# Mutating a minibinder against a LytTR family regulator

The target was a LytTR family transcriptional regulator from Spirosoma.

Target sequence: MKRLEAAQLQHKFEPEKVLYLVGDVNYCTVYLLTGKSILTSRTLKWYSERWPQFIRVHKGSLVNPQHIHSCVVASSIEAHLIMRNGARHSIGRRRISAVVRRLGIS

Starting binder sequence: NELLEDLIDNLEVAQEESLESVIEVIRAFIKEQEGNPELGEALGIIKEAVKLLEKMEKEGASPKAAAFAILRLEFRLRRVMRRQQ

This is the structural model for those sequences.
Amino acid sequence: MKRLEAAQLQHKFEPEKVLYLVGDVNYCTVYLLTGKSILTSRTLKWYSERWPQFIRVHKGSLVNPQHIHSCVVASSIEAHLIMRNGARHSIGRRRISAVVRRLGIS
Amino acid sequence: NELLEDLIDNLEVAQEESLESVIEVIRAFIKEQEGNPELGEALGIIKEAVKLLEKMEKEGASPKAAAFAILRLEFRLRRVMRRQQ
């Protein structure tokens, strides 16, 4: 019972206010609509499990599809996203097919 | 330890506001938890960190430097939580 209540706190940021997260092995940076960024000791994996609507487009990038401006698909092995703030996120080569499918792009 | 997990979450939320807000969160935690044996060495770590953060605020440290200092505190606390297993 008590552990379930503590687990509810894992959603500390309102996901609608988050553009994307950029990470490495041990931590990530949360980029907010306000233009601020916050370092967190949690990983991209942790956030991807808590925010299943977000898309892991790269080993270092977890994006809010609500804030994607455009997706550029140059080939089956070359693609990137442009977020509404202009940030570019490469789509991992092995992830392109799944990401394109999830965004509804044929 | 739920207390330390809650503190970490509150630090990250307070960062959205300001370094001053982060310091206030830490000060309140220290005041509320003074003498709590369940925290073990964590309370000492938190007290050291707030002194550093207060100095950084006073000296006008960059937002990036403050953010990394807070992240370092978070990692130190997570290390303590793992040892309590």
């Amino acid at each position: 019972m008590k552990r379930l209540e503590a687990a509810q706190l894992q959603h500390k940021f309102e996901p609608e206010k988050v553009l994307y997260l950029v990470g490495d092995v041990n931590y990530c940076t949360v980029y907010l609509l306000t233009g601020k960024s916050i370092l967190t000791s949690r990983t991209l994996k942790w956030y991807s499990e808590r925010w299943p609507q977000f898309i892991r487009v790269h080993k270092g990038s977890l994006v809010n599809p609500q804030h994607i401006h455009s997706c550029v698909v140059a080939s089956s092995i070359e693609a990137h996203l442009i977020m509404r703030n202009g940030a570019r996120h490469s789509i991992g080569r092995r992830r392109i097919s799944a990401v394109v499918r999830r965004l509804g792009i044929s | 330890n739920e207390l330390l997990e809650d503190l970490i979450d509150n630090l990250e939320v307070a960062q959205e506001e300001s370094l001053e807000s982060v310091i206030e969160v830490i000060r309140a935690f220290i005041k509320e938890q003074e003498g709590n044996p369940e925290l073990g060495e964590a309370l000492g770590i938190i007290k050291e960190a707030v002194k550093l953060l207060e100095k950084m605020e006073k000296e006008g440290a960059s937002p990036k430097a403050a953010a990394f200092a807070i992240l370092r505190l978070e990692f130190r606390l997570r290390r303590v939580m793992r040892r309590q297993q």

Every structure and binding outcome here was computed, and none was measured.

## A67E

A67E made the starting design a far poorer predicted binder. In binder helix 4, A67 had rested against target L39, whereas the mutant could not be placed reliably on the target. A larger, charged side chain probably fitted badly beside that leucine.

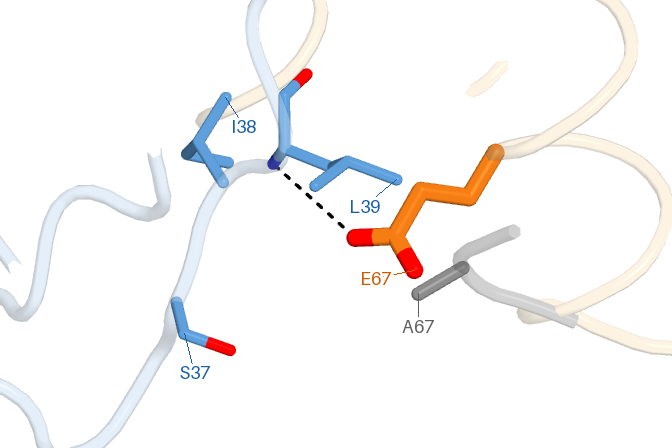
A67E beside target S37, I38 and L39, with the old side chain in gray, the new one in orange and target residues in blue. In every panel, a dashed line is a polar contact in that particular model; the text goes by what most predictions agree on, which may be fewer bonds.

## D9W

Predicted affinity decreased sharply when D9W was made in the starting design. D9, in binder helix 1, had formed a salt bridge with target R42, and with tryptophan there the model found no convincing complex. Lost charge pairing, added bulk or both could have been responsible.

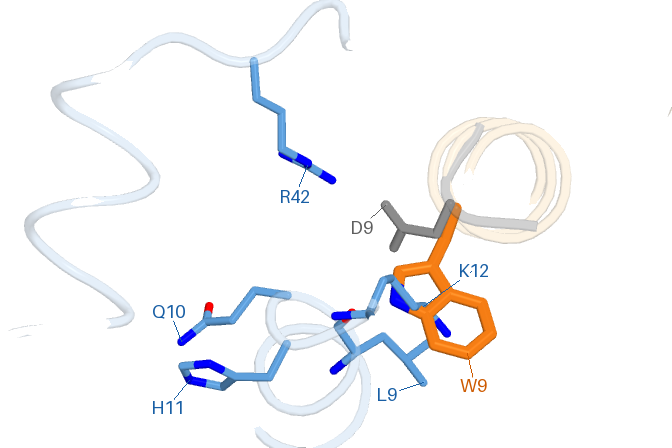
D9W overlaid on the earlier design's pose, near target Q10, H11, K12 and R42.

## E16M/E74D

The E16M/E74D mutant was less likely to bind than the starting design, by the model. In binder helix 1, E16 had lain against target L32 and I38 and made a backbone hydrogen bond to K36. In helix 4, E74 had hydrogen-bonded to the backbone and side chain of target S41. The shorter aspartate may have fallen short of that serine, but the mutant's placement was uncertain and neither mutation was tested alone.

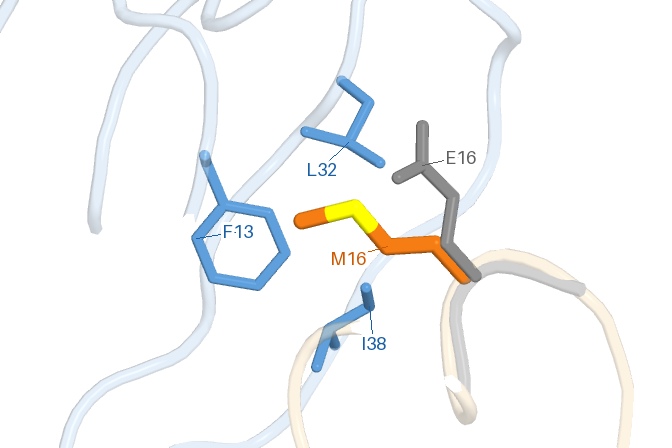
E16M superimposed on the earlier pose, with target F13, L32 and I38.

## R78Q

R78Q increased predicted affinity, and this mutant became the best design so far. R78, in binder helix 4, had hydrogen-bonded to target S41 while holding a positive charge near target R42. Glutamine kept the hydrogen bond and presumably relieved the repulsion.

Helix 1 also adjusted. Binder E5 gained a backbone hydrogen bond to target R42, I8 settled against the same arginine, and D9 formed a salt bridge with target R50. Binder E12 lost its bond to the target S41 backbone, and E16 its contact with target I38.

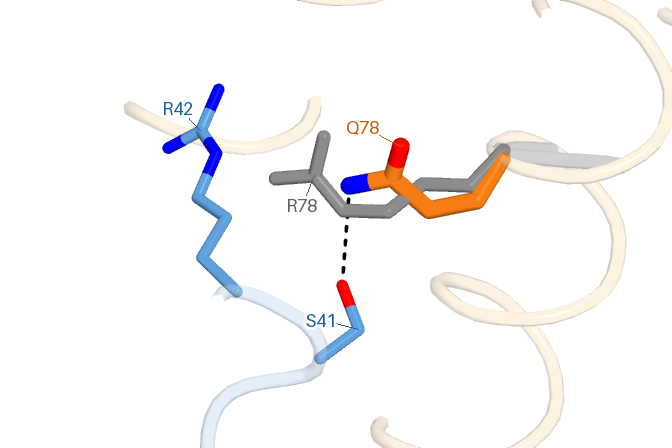
R78Q near target S41 and R42, with the old binder overlaid on the new pose.

## F68R

Added to the R78Q design, F68R was predicted to be deleterious and was dropped. F68, in binder helix 4, had packed against target L39, which the arginine only grazed. The salt bridge from binder D9 to target R50 also disappeared. As with A67E, the surface around L39 seemed to prefer a nonpolar partner.

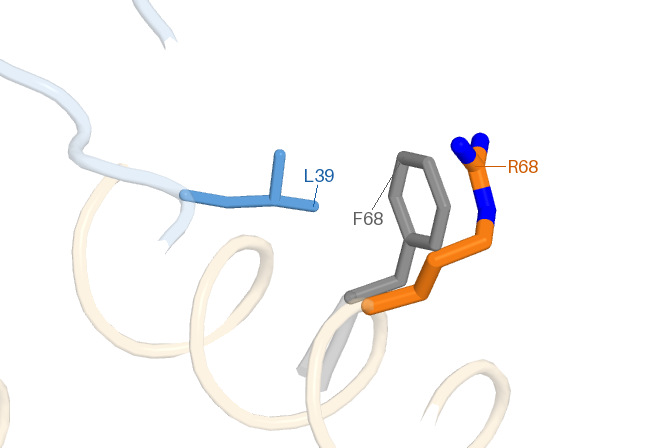
F68R next to target L39.

## I26T

I26T was predicted to be neutral, so the R78Q design remained the best so far. Neither isoleucine nor threonine at this position in binder helix 2 made lasting contact with the target, which may explain the tolerance. Binder E12 picked up a contact with target I38, to no evident benefit.

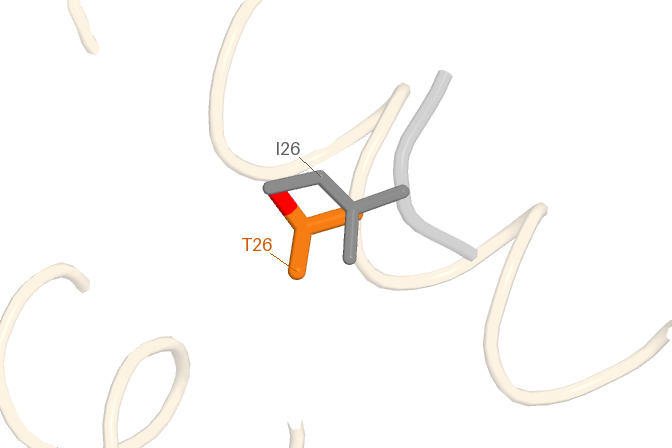
I26T, with no target residue near enough to be shown.

## E5R/E12K/F29W

By the model, E5R/E12K/F29W was much less likely to bind than the R78Q design. Binder E5 and E12 had both formed salt bridges with target R42, and E12 had also touched target F13 and hydrogen-bonded to T40 and Y47. F29, in binder helix 2, had made no regular target contact.

No dependable binding arrangement emerged for the mutant. Reversing charges beside an arginine was a plausible cause, although the three mutations could not be judged separately.

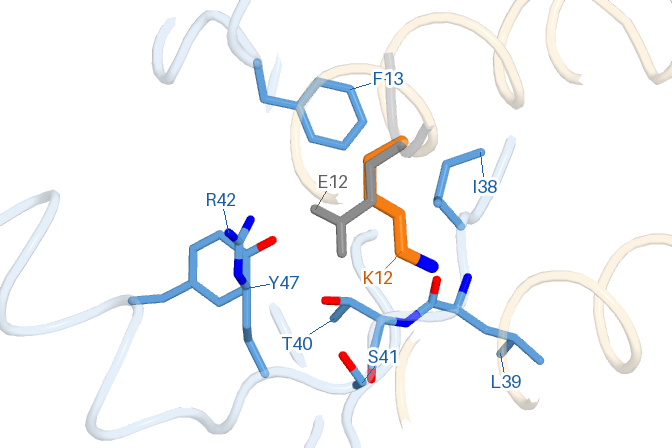
E12K laid over the earlier pose, among target residues including F13, T40, R42 and Y47.

## F29Y/P63E/E74Q

F29Y/P63E/E74Q gave a better predicted binder, and all three mutations were carried forward with R78Q. Binder positions 29, in helix 2, and 63, in helix 4, had no persistent target contact before or after. Q74 retained the glutamate's hydrogen bonds to the backbone and side chain of target S41, so these evidently needed no negative charge. Binder V13 lost contact with target F13. The contacts did not explain the gain, and no single mutation could be credited.

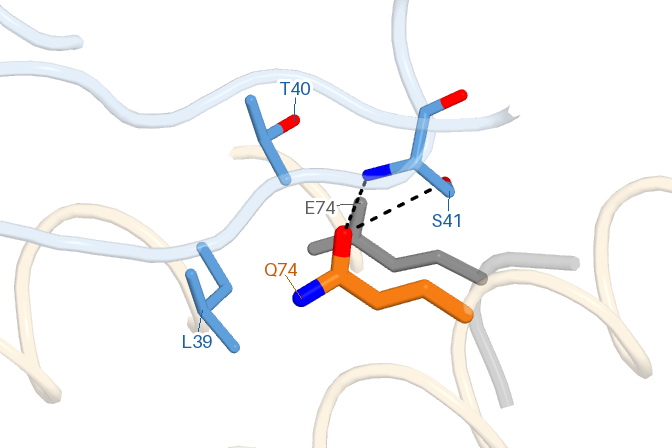
E74Q alongside target L39, T40 and S41.

## E5L/I8T/E32Q

Relative to the best design so far, E5L/I8T/E32Q was predicted to be highly damaging. Leucine at binder position 5 only brushed target R42, giving up the salt bridge and backbone hydrogen bond, while T8 still lay against that arginine. Q32, in binder helix 2, made glancing contact with the target's E5 and A7, and binder D9 lost its bridge to target R50. Weaker charge pairing was a likely explanation, though no mutation was isolated.

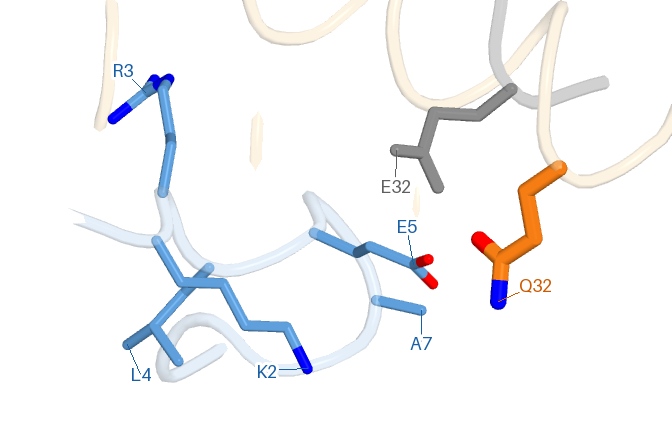
E32Q near target K2, R3, L4, E5 and A7.

## D9G

With D9G alone, predicted affinity fell steeply below that of the best design so far. Binder D9 had leaned on target K12 and formed salt bridges with R42 and R50, whereas glycine scarcely reached R42. New packing between binder E12 and target R42 did not compensate. Since both a large and a tiny replacement fared badly, the aspartate itself probably mattered. Glycine may also have loosened helix 1.

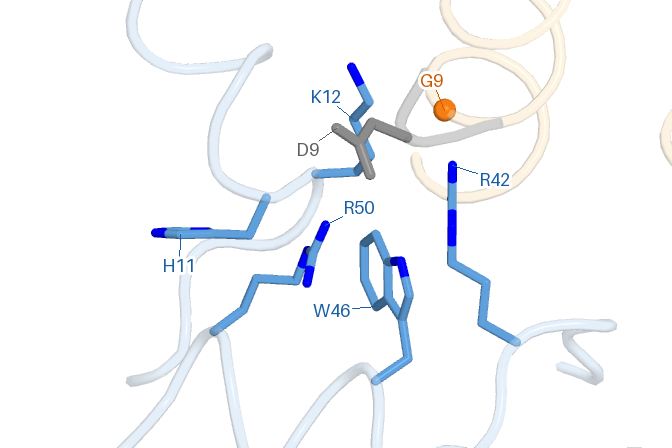
D9G with target H11, K12, R42, W46 and R50.

## I8E/N36I

The I8E/N36I mutant was a much poorer predicted binder and was not kept. Binder position 8 traded packing against target R42 for a salt bridge with it, but binder E5 lost its own bridge to that arginine. Binder E16 gained contact with target F13, and loop position 36 had no stable target contact in either form.

Another acid may simply have competed for R42 while removing useful nonpolar contact, although an effect of N36I could not be excluded.

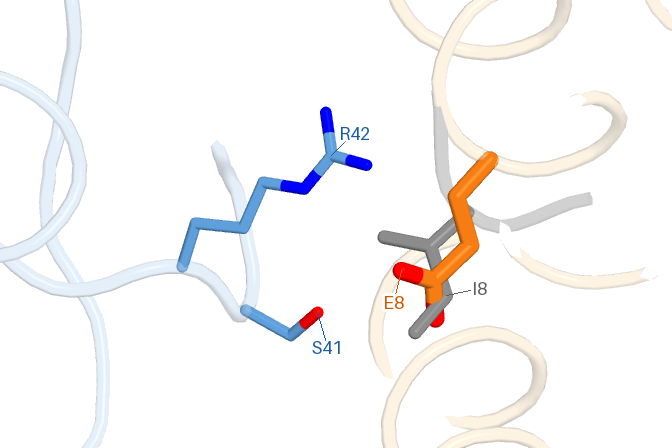
I8E beside target S41 and R42.

## D6N/E16A

D6N/E16A was predicted to be beneficial, and both helix 1 mutations joined the best design so far. Binder D6 had lacked a consistent partner, but N6 hydrogen-bonded to the backbone of target A7 and packed against A7 and Q8.

Binder E16 had by then contacted target L32 and formed a salt bridge with K17. Alanine gave these up, sat against target F13 and kept the backbone hydrogen bond to K36, while binder E12 gained contact with target I38. The benefit could have come from the asparagine's new contacts, the alanine's compact fit or both.

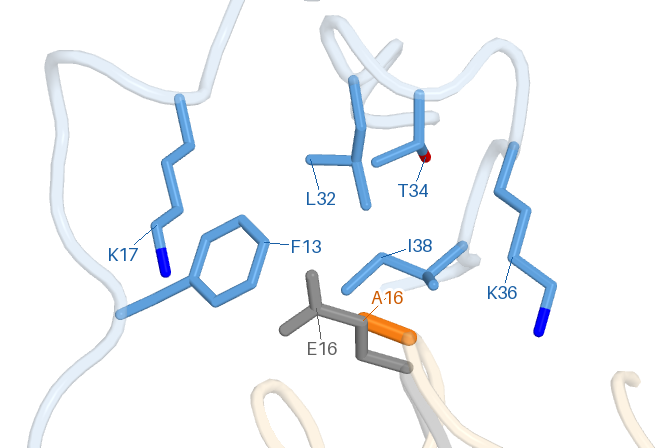
E16A among target F13, K17, L32, T34, K36 and I38.

## K31E

Predicted affinity was essentially unchanged by K31E, which was not carried forward. K31, in binder helix 2, had no sustained target contact, and the glutamate only skimmed target R3. The opposite charges apparently met too loosely to matter.

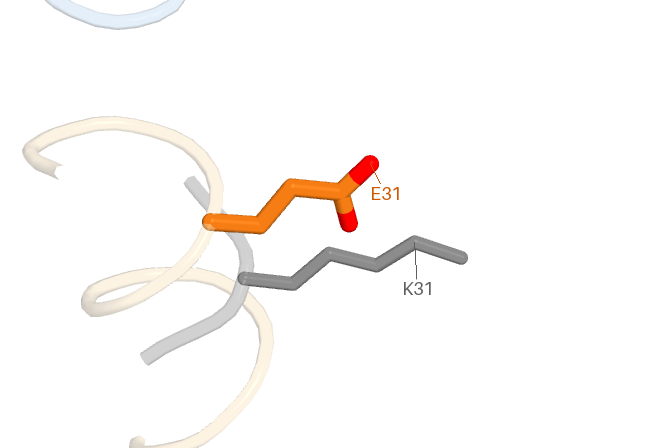
K31E, with no target residue within drawing range.

## D9G/E12D/A67N

The model rated D9G/E12D/A67N far less likely to bind than the best design so far. Binder G9 again lost the salt bridge to target R42. The shorter D12 kept its bonds to target T40 and R42, but lost Y47 and exchanged I38 for F13. Binder N67 still rested on target L39.

The binder also shifted. Its E63 paired with target K36 and Q74 packed against S41, but I8 left target R42, and A16 and E17 lost their backbone bonds to K36. Given its earlier effect alone, D9G probably contributed.

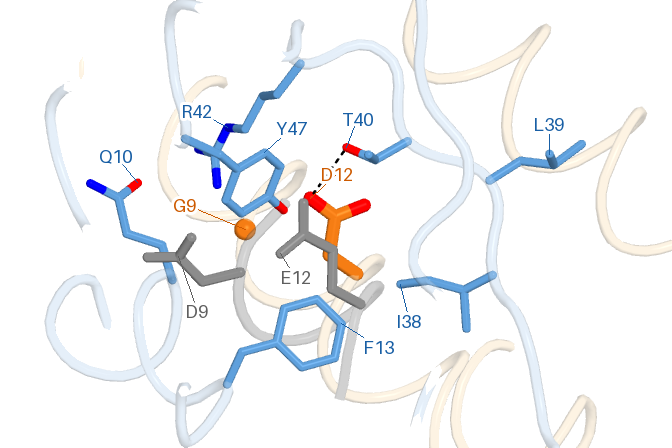
E12D and D9G near target residues including F13, I38, T40, R42 and Y47.

## D9G/F75M

D9G/F75M decreased predicted affinity and was set aside. Binder G9 made only faint contact with target Q10 and R42. In helix 4, F75 had covered target N26, Y27 and S41, whereas methionine reached only Y27. Binder V13 and A16 also lost their respective contacts with target K12 and F13. The missing aspartate could have accounted for the decline, leaving the effect of F75M uncertain.

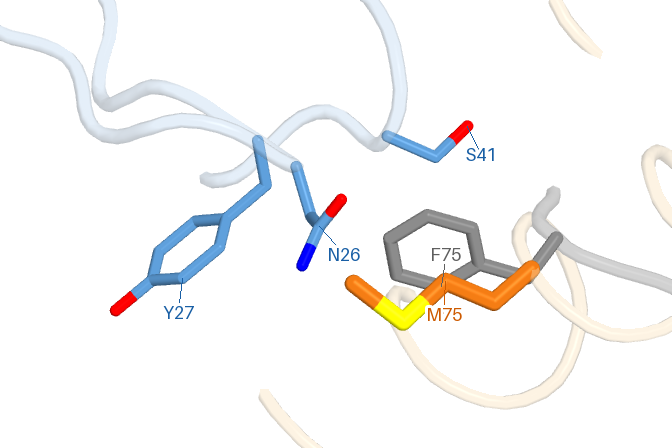
F75M facing target N26, Y27 and S41.

## Q74N

Q74N yielded a poorer predicted binder than the best design so far. Binder Q74 had hydrogen-bonded to the backbones of target L39 and S41 and to the S41 side chain, but asparagine hardly reached S41. Binder D9 also lost contact with target K12, and F75 with target N26. Asparagine offers the same amide on a chain one carbon shorter, so reach appeared to matter, consistent with the earlier mutant containing E74D.

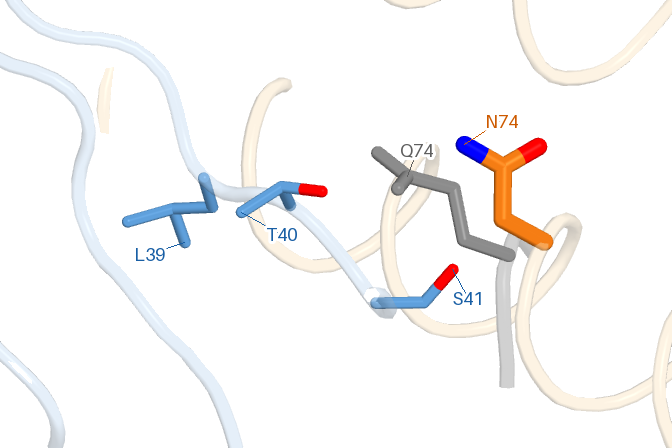
Q74N beside target L39, T40 and S41.

## The final design and what the predictions favored

The best design overall combined D6N/E16A/F29Y/P63E/E74Q/R78Q. It was a far better predicted binder than the starting design, and its interface was modelled with confidence.

Final binder sequence: NELLENLIDNLEVAQAESLESVIEVIRAYIKEQEGNPELGEALGIIKEAVKLLEKMEKEGASEKAAAFAILRLQFRLQRVMRRQQ

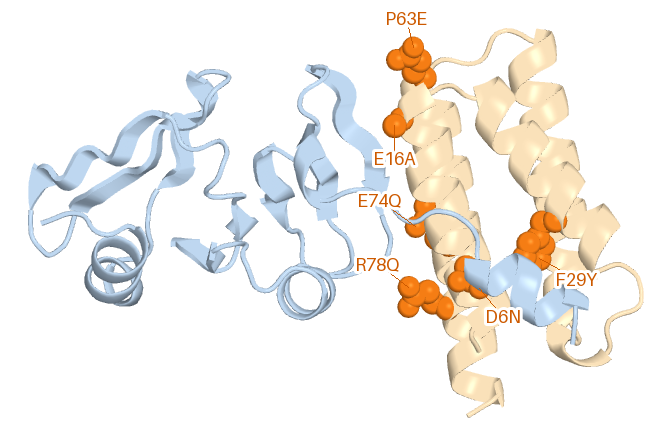
The final complex, with the target in pale blue, the binder in pale orange and side chains that differ from the start as orange spheres.

Binder helices 1 and 4 carried most of the interface. In helix 1, the predictions favored acidic E5, D9 and E12 around target R42, with nonpolar I8 alongside. The evidence was firmest for D9, the only one mutated alone. N6 and a small A16 were favored as a pair.

In helix 4, the predictions favored nonpolar A67 and F68 against target L39, and long, neutral hydrogen-bonding side chains, Q74 and Q78, at target S41. Binder L71 and F75 covered target Y27 and its neighbors, though L71 was never varied and F75 never alone.

The changes to avoid, by the model, were positive charge near target R42, loss of the acids around it, charged residues against target L39 and a shorter side chain at binder position 74. An extra acid at binder position 8 was probably unfavorable too.